The target is glycerol-3-phosphate cytidylyltransferase.

Target sequence: MKKVITYGTFDLLHKGHVRLLKRAKALGDHLTVCLSSDEFNAEKGKKAYTSYEDRKYILEAIKYVDEVIPETNWDQKIHDVQDRDIDVFVMGDDWKGKFDFLKDYCEVVYLPRTEGISTTKIKEDLGLTDTEDWKA

Starting antibody Fv: VH: EVQLVESGGGLVQPGGSLRLSCAASGFTFKYYFIHWVRQAPGKGLEWVAVVGGKGAYKNYADSVKGRFTISADTSKNTAYLQMNSLRAEDTAVYYCSRGGDGHVFYFAYWGQGTLVTVSS VL: DIQMTQSPSSLSASVGDRVTITCRASQDIYNLLAWYQQKPGKAPKLLIYSASKLQSGVPSRFSGSRSGTDFTLTISSLQPEDFATYYCQQIDYSTLMATFGQGTKVEIK

Every structure and binding outcome here is a computed prediction, untested by experiment.

We begin with H:Y57S and L:N31M, where H: and L: mark the sequentially numbered heavy and light chains, and target residues carry no prefix. H:Y57, in CDR-H2, rests against D100 and F101 and hydrogen-bonds to D104 through its backbone. L:N31, in CDR-L1, hydrogen-bonds to E43. Predicted affinity falls sharply. The serine makes new hydrogen bonds, but methionine only grazes the target, and H:A56 loses hold of D104. Losing the ring, the bond to E43, or both could be responsible.

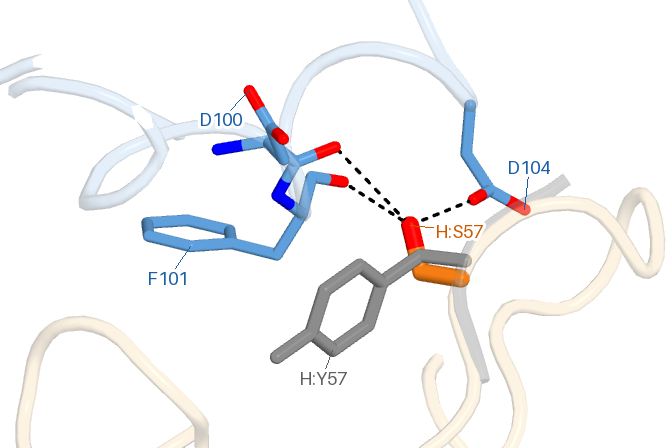
H:Y57S beside D100, F101 and D104, with the old side chain in gray, the new one in orange and target residues in blue. Throughout, dashed lines are the polar contacts of just the one model drawn; a bond that most other predictions lack is treated as absent in the text.

Again from the start, we try H:A56K with H:Y57P. Both original residues bond to D104 through their backbones, and the tyrosine also covers D100 and F101. This design is predicted to bind far more weakly, and no reliable pose emerges. Proline is the natural suspect, since it has no backbone NH and restricts the loop's shape, though the lysine may contribute.

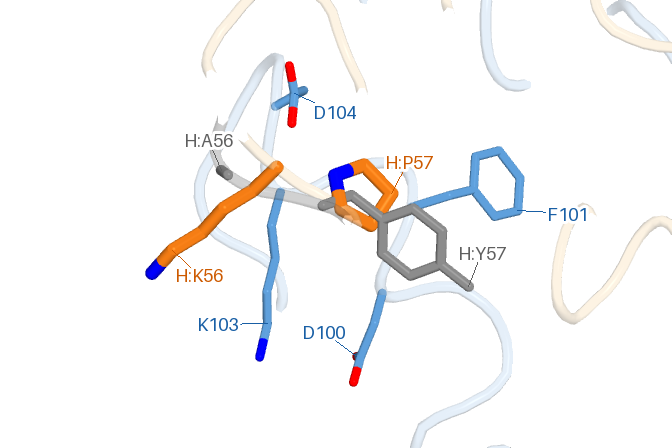
H:A56K and H:Y57P laid onto the earlier pose, near D100, F101, K103 and D104.

H:F29Y adds a hydroxyl to a CDR-H1 residue with no lasting target contact. Predicted affinity is essentially unchanged. The tyrosine also stays clear of the target, so we keep the starting design.

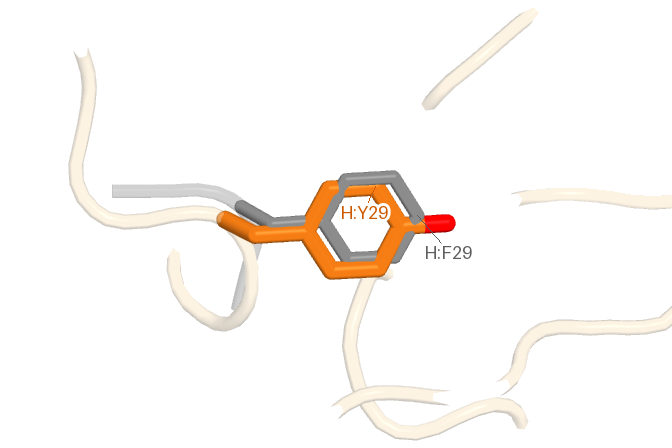
H:F29Y, with no target residue close enough to draw.

In CDR-H3, H:G102E replaces a glycine whose backbone bonds to H79. The result is a predicted gain, and this becomes the best design so far. The same bond remains, while H:Y31 loses its backbone bond to Q82 and H:H103 eases away from D75. These contacts do not explain the improvement.

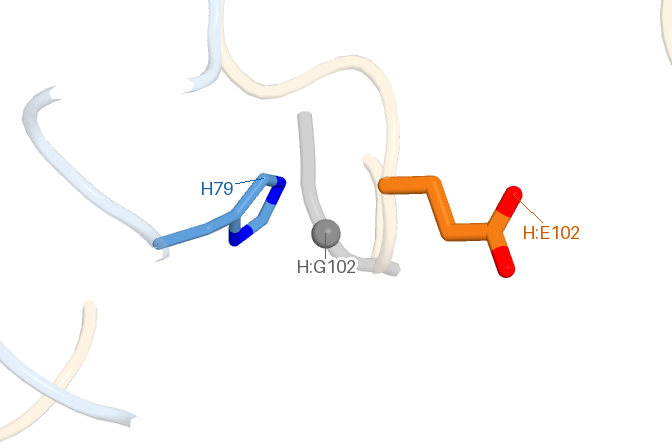
H:G102E next to H79.

Building on that, H:G52F puts a large ring in CDR-H2, where glycine only brushes D104. We see a large predicted loss, with no dependable pose. There is probably no room for a side chain beside the loop that holds D104.

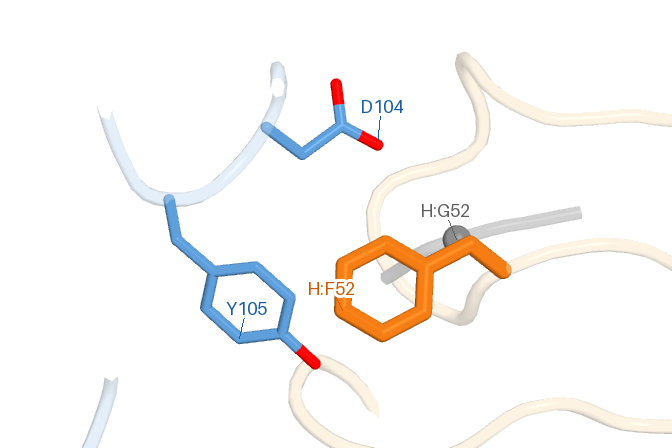
H:G52F with D104 and Y105.

Next, H:H103R changes a CDR-H3 histidine that now only skims D75. Predicted affinity holds steady. Arginine forms a salt bridge with D75, and H:Y31 regains its bond to Q82, but the cost of taking charged groups out of water may cancel the benefit. The histidine stays.

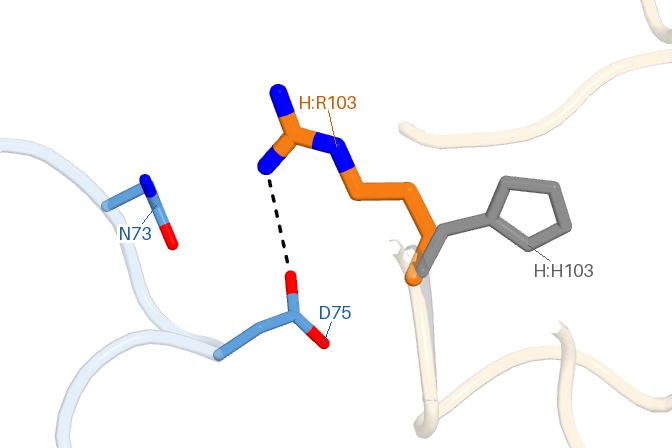
H:H103R near N73 and D75.

Now consider H:Y31A with H:F33Y in CDR-H1. H:Y31 leans on Q82 and makes a backbone bond to Y105, while H:F33 lies against F101 and Y105. The pair is predicted to strengthen binding, and both substitutions are carried forward. The alanine's backbone bonds to both Q82 and Y105. The new tyrosine keeps the aromatic packing, reaches I78 and hydrogen-bonds to the backbone of F101. A ring with a polar tip plausibly suits this spot, but we cannot divide the credit.

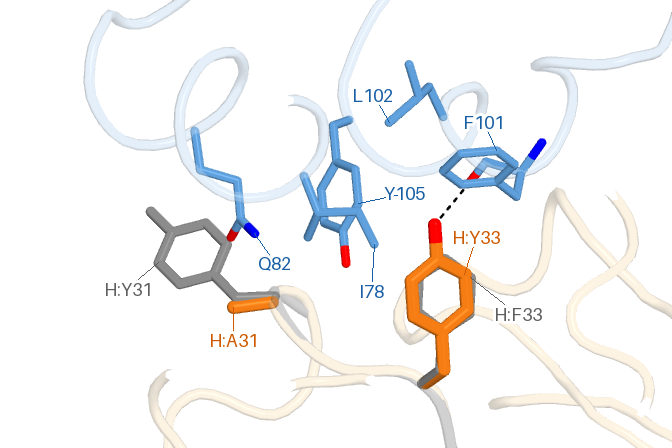
H:Y31A and H:F33Y among I78, Q82, F101, L102 and Y105.

H:F29Y returns, this time with H:F105L. H:F29 is still away from the target, whereas H:F105, in CDR-H3, presses on W74 and D75. Predicted affinity is about level with the best design so far. Leucine still meets W74 and bonds to D75 through its backbone, while H:V104 and L:Y93 pick up contacts. Those adjustments may make up for the missing ring. Neither substitution is kept.

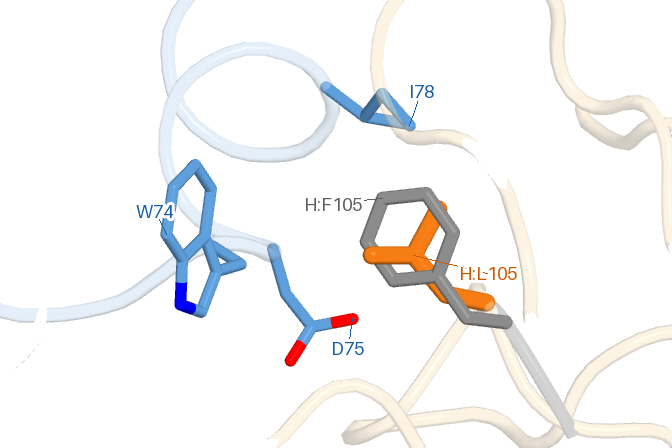
H:F105L with W74, D75 and I78.

With H:G52D, the glycine at the edge of D104 becomes a small acid. Predicted affinity is much lower, and the complex has no trustworthy pose. Repulsion from D104 could play a part, but since phenylalanine also gave a predicted loss, the simpler inference is that this loop needs glycine's size or flexibility.

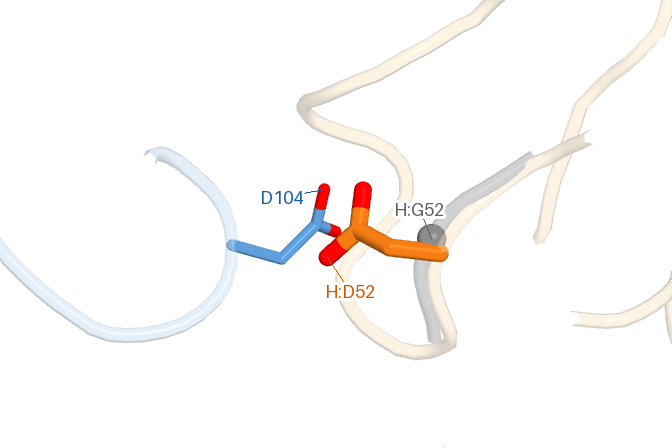
H:G52D laid onto the earlier pose, beside D104.

The next design pairs H:A56K with H:D101E. The alanine touches D104 and bonds to it through the backbone, and the CDR-H3 aspartate makes only glancing contact with H79. Binding is predicted to stay much the same, so neither is adopted. Lysine preserves the D104 bond and extends to K103, and the glutamate's backbone bonds to H79. Lysine can evidently fit here, which points to proline as the likelier problem earlier.

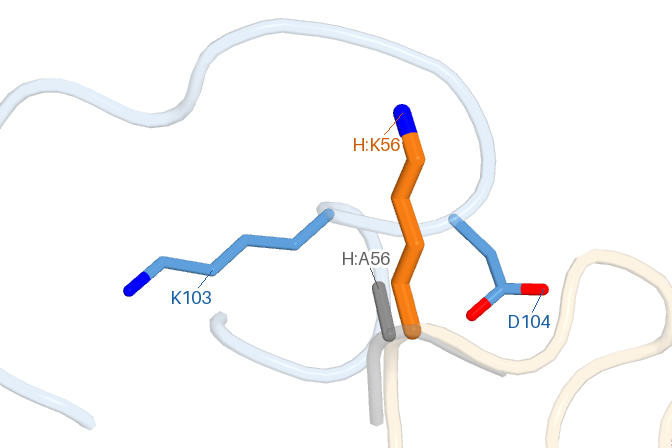
H:A56K alongside K103 and D104.

We turn to H:V104Y and L:S94T. The CDR-H3 valine holds D75 by a backbone bond, and the CDR-L3 serine sits against K98. This design is predicted to bind more tightly and becomes the best design so far. Tyrosine keeps the backbone bond, spreads over D75, I78 and H79, and hydrogen-bonds to Q82, while H:H103 recovers its bond to D75. Threonine simply stays on K98. Better coverage of the helix is the likely reason, although the tyrosine is not tested alone.

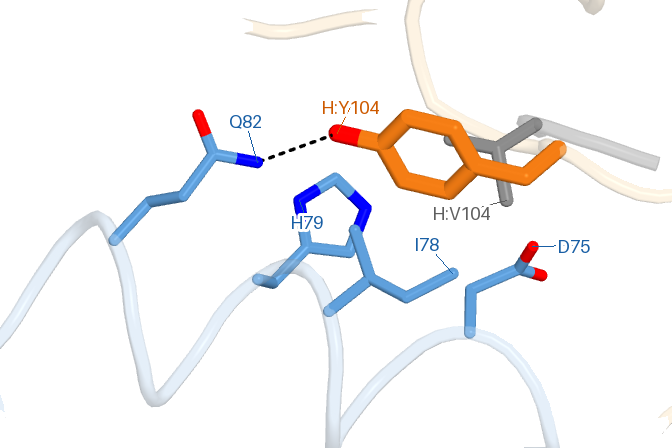
H:V104Y against D75, I78, H79 and Q82.

H:Y57F removes just the hydroxyl from the ring that lies on D100 and F101. There is no appreciable change in predicted affinity. Phenylalanine reproduces the packing and the backbone bond to D104, so the hydroxyl appears dispensable. Tyrosine remains in place.

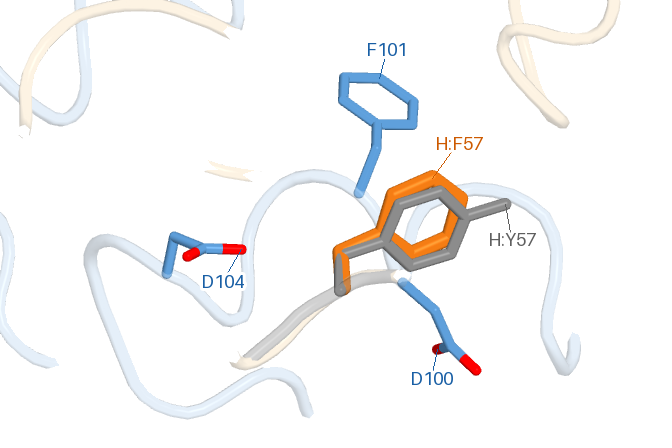
H:Y57F with D100, F101 and D104.

On the light chain, L:T94L enlarges the residue resting on K98. Predicted affinity neither rises nor falls noticeably. Leucine reaches F99 as well, but that extra contact seems to be worth little, and we retain threonine.

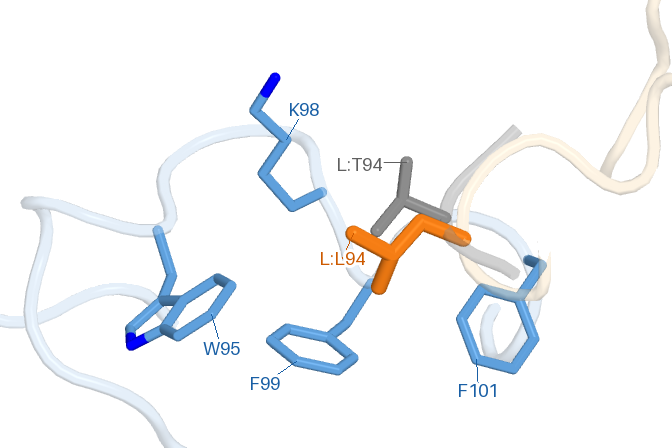
L:T94L near W95, K98, F99 and F101.

H:A31S adds a hydroxyl where the backbone already bonds to Q82 and Y105. The design is predicted to bind about as well as before. Serine keeps those bonds and adds its own to Q82, perhaps merely replacing one to water. Alanine stays.

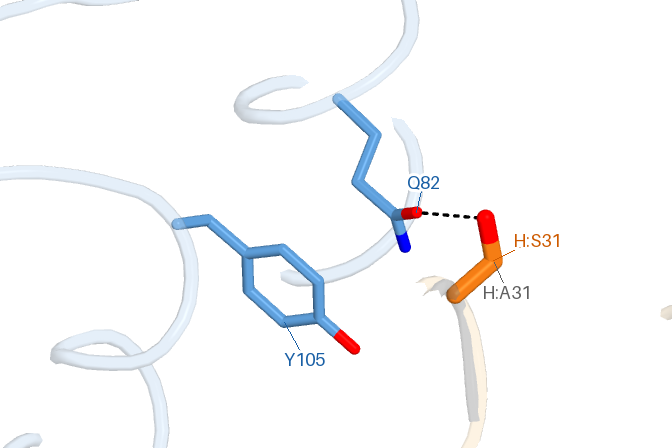
H:A31S beside Q82 and Y105.

Then come H:Y57H and H:Y104D, replacing the tyrosine on D100 and F101 and the one spanning D75, I78, H79 and Q82. Together they are predicted to weaken binding greatly. Histidine keeps F101 and the D104 bond but lets go of D100. Aspartate bonds to H79, yet loses Q82 and brings its negative charge close to D75. Some contacts appear elsewhere, while H:E102, H:H103 and L:N31 lose hydrogen bonds. Repulsion and reduced packing are both plausible causes, and neither substitution is isolated.

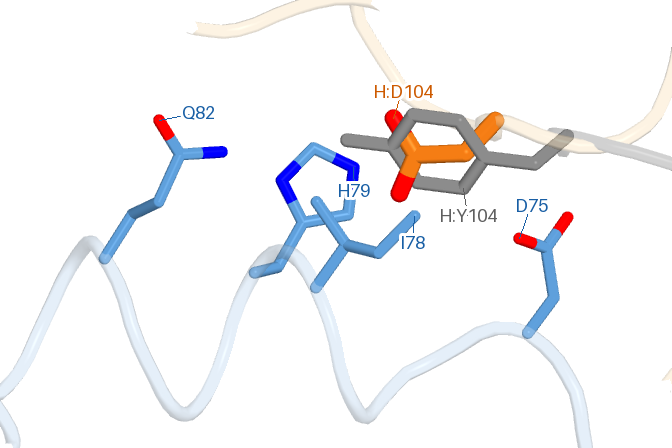
H:Y104D with D75, I78, H79 and Q82.

L:Y93D replaces a CDR-L3 ring that lies against W74. Predicted affinity falls steeply. Aspartate still touches W74, but a small charged group is probably a poor partner for the broad, largely nonpolar face of tryptophan.

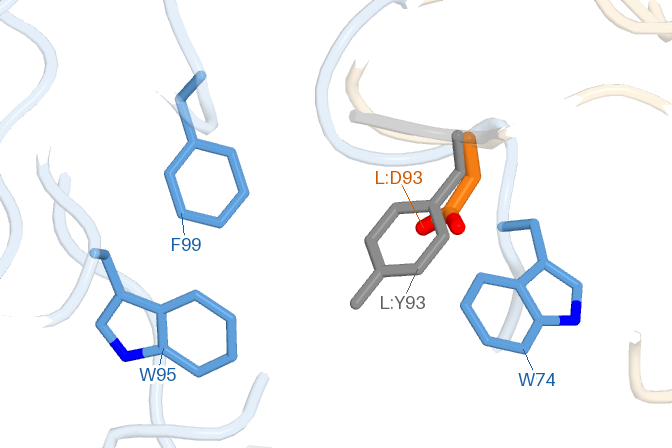
L:Y93D near W74, W95 and F99.

The best design overall therefore carries H:Y31A, H:F33Y, H:G102E, H:V104Y and L:S94T. It is predicted to bind far more tightly than the start, with a confidently modelled interface.

Final sequence: VH: EVQLVESGGGLVQPGGSLRLSCAASGFTFKAYYIHWVRQAPGKGLEWVAVVGGKGAYKNYADSVKGRFTISADTSKNTAYLQMNSLRAEDTAVYYCSRGGDEHYFYFAYWGQGTLVTVSS VL: DIQMTQSPSSLSASVGDRVTITCRASQDIYNLLAWYQQKPGKAPKLLIYSASKLQSGVPSRFSGSRSGTDFTLTISSLQPEDFATYYCQQIDYTTLMATFGQGTKVEIK

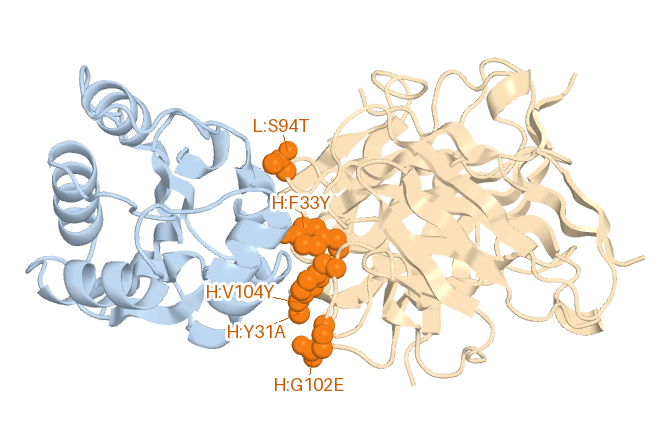
The whole final complex, with the target in pale blue, the binder in pale orange and the side chains that differ from the start as orange spheres.

So what does this target want? The predictions favor aromatic and nonpolar cover for W74 and F101. Around W74 sit L:Y93, L:Y30, L:L32 and H:F105, where leucine also appears acceptable. F101 is met by L:L96, a tyrosine at H:33, and tyrosine or phenylalanine at H:57. Along the helix from D75 to Q82, the favored design has a tyrosine at H:104 that both packs and hydrogen-bonds, glutamate at H:102, and a small residue at H:31.

The predictions also favor an undisturbed CDR-H2, with glycine at H:52 and the backbone from H:54 to H:57 holding D104. They argue against aspartate at L:93 and, less certainly because those substitutions came in pairs, against aspartate at H:104 and proline, serine or histidine at H:57. Extra contacts at H:31, H:103 or L:94 bring no clear predicted gain by themselves.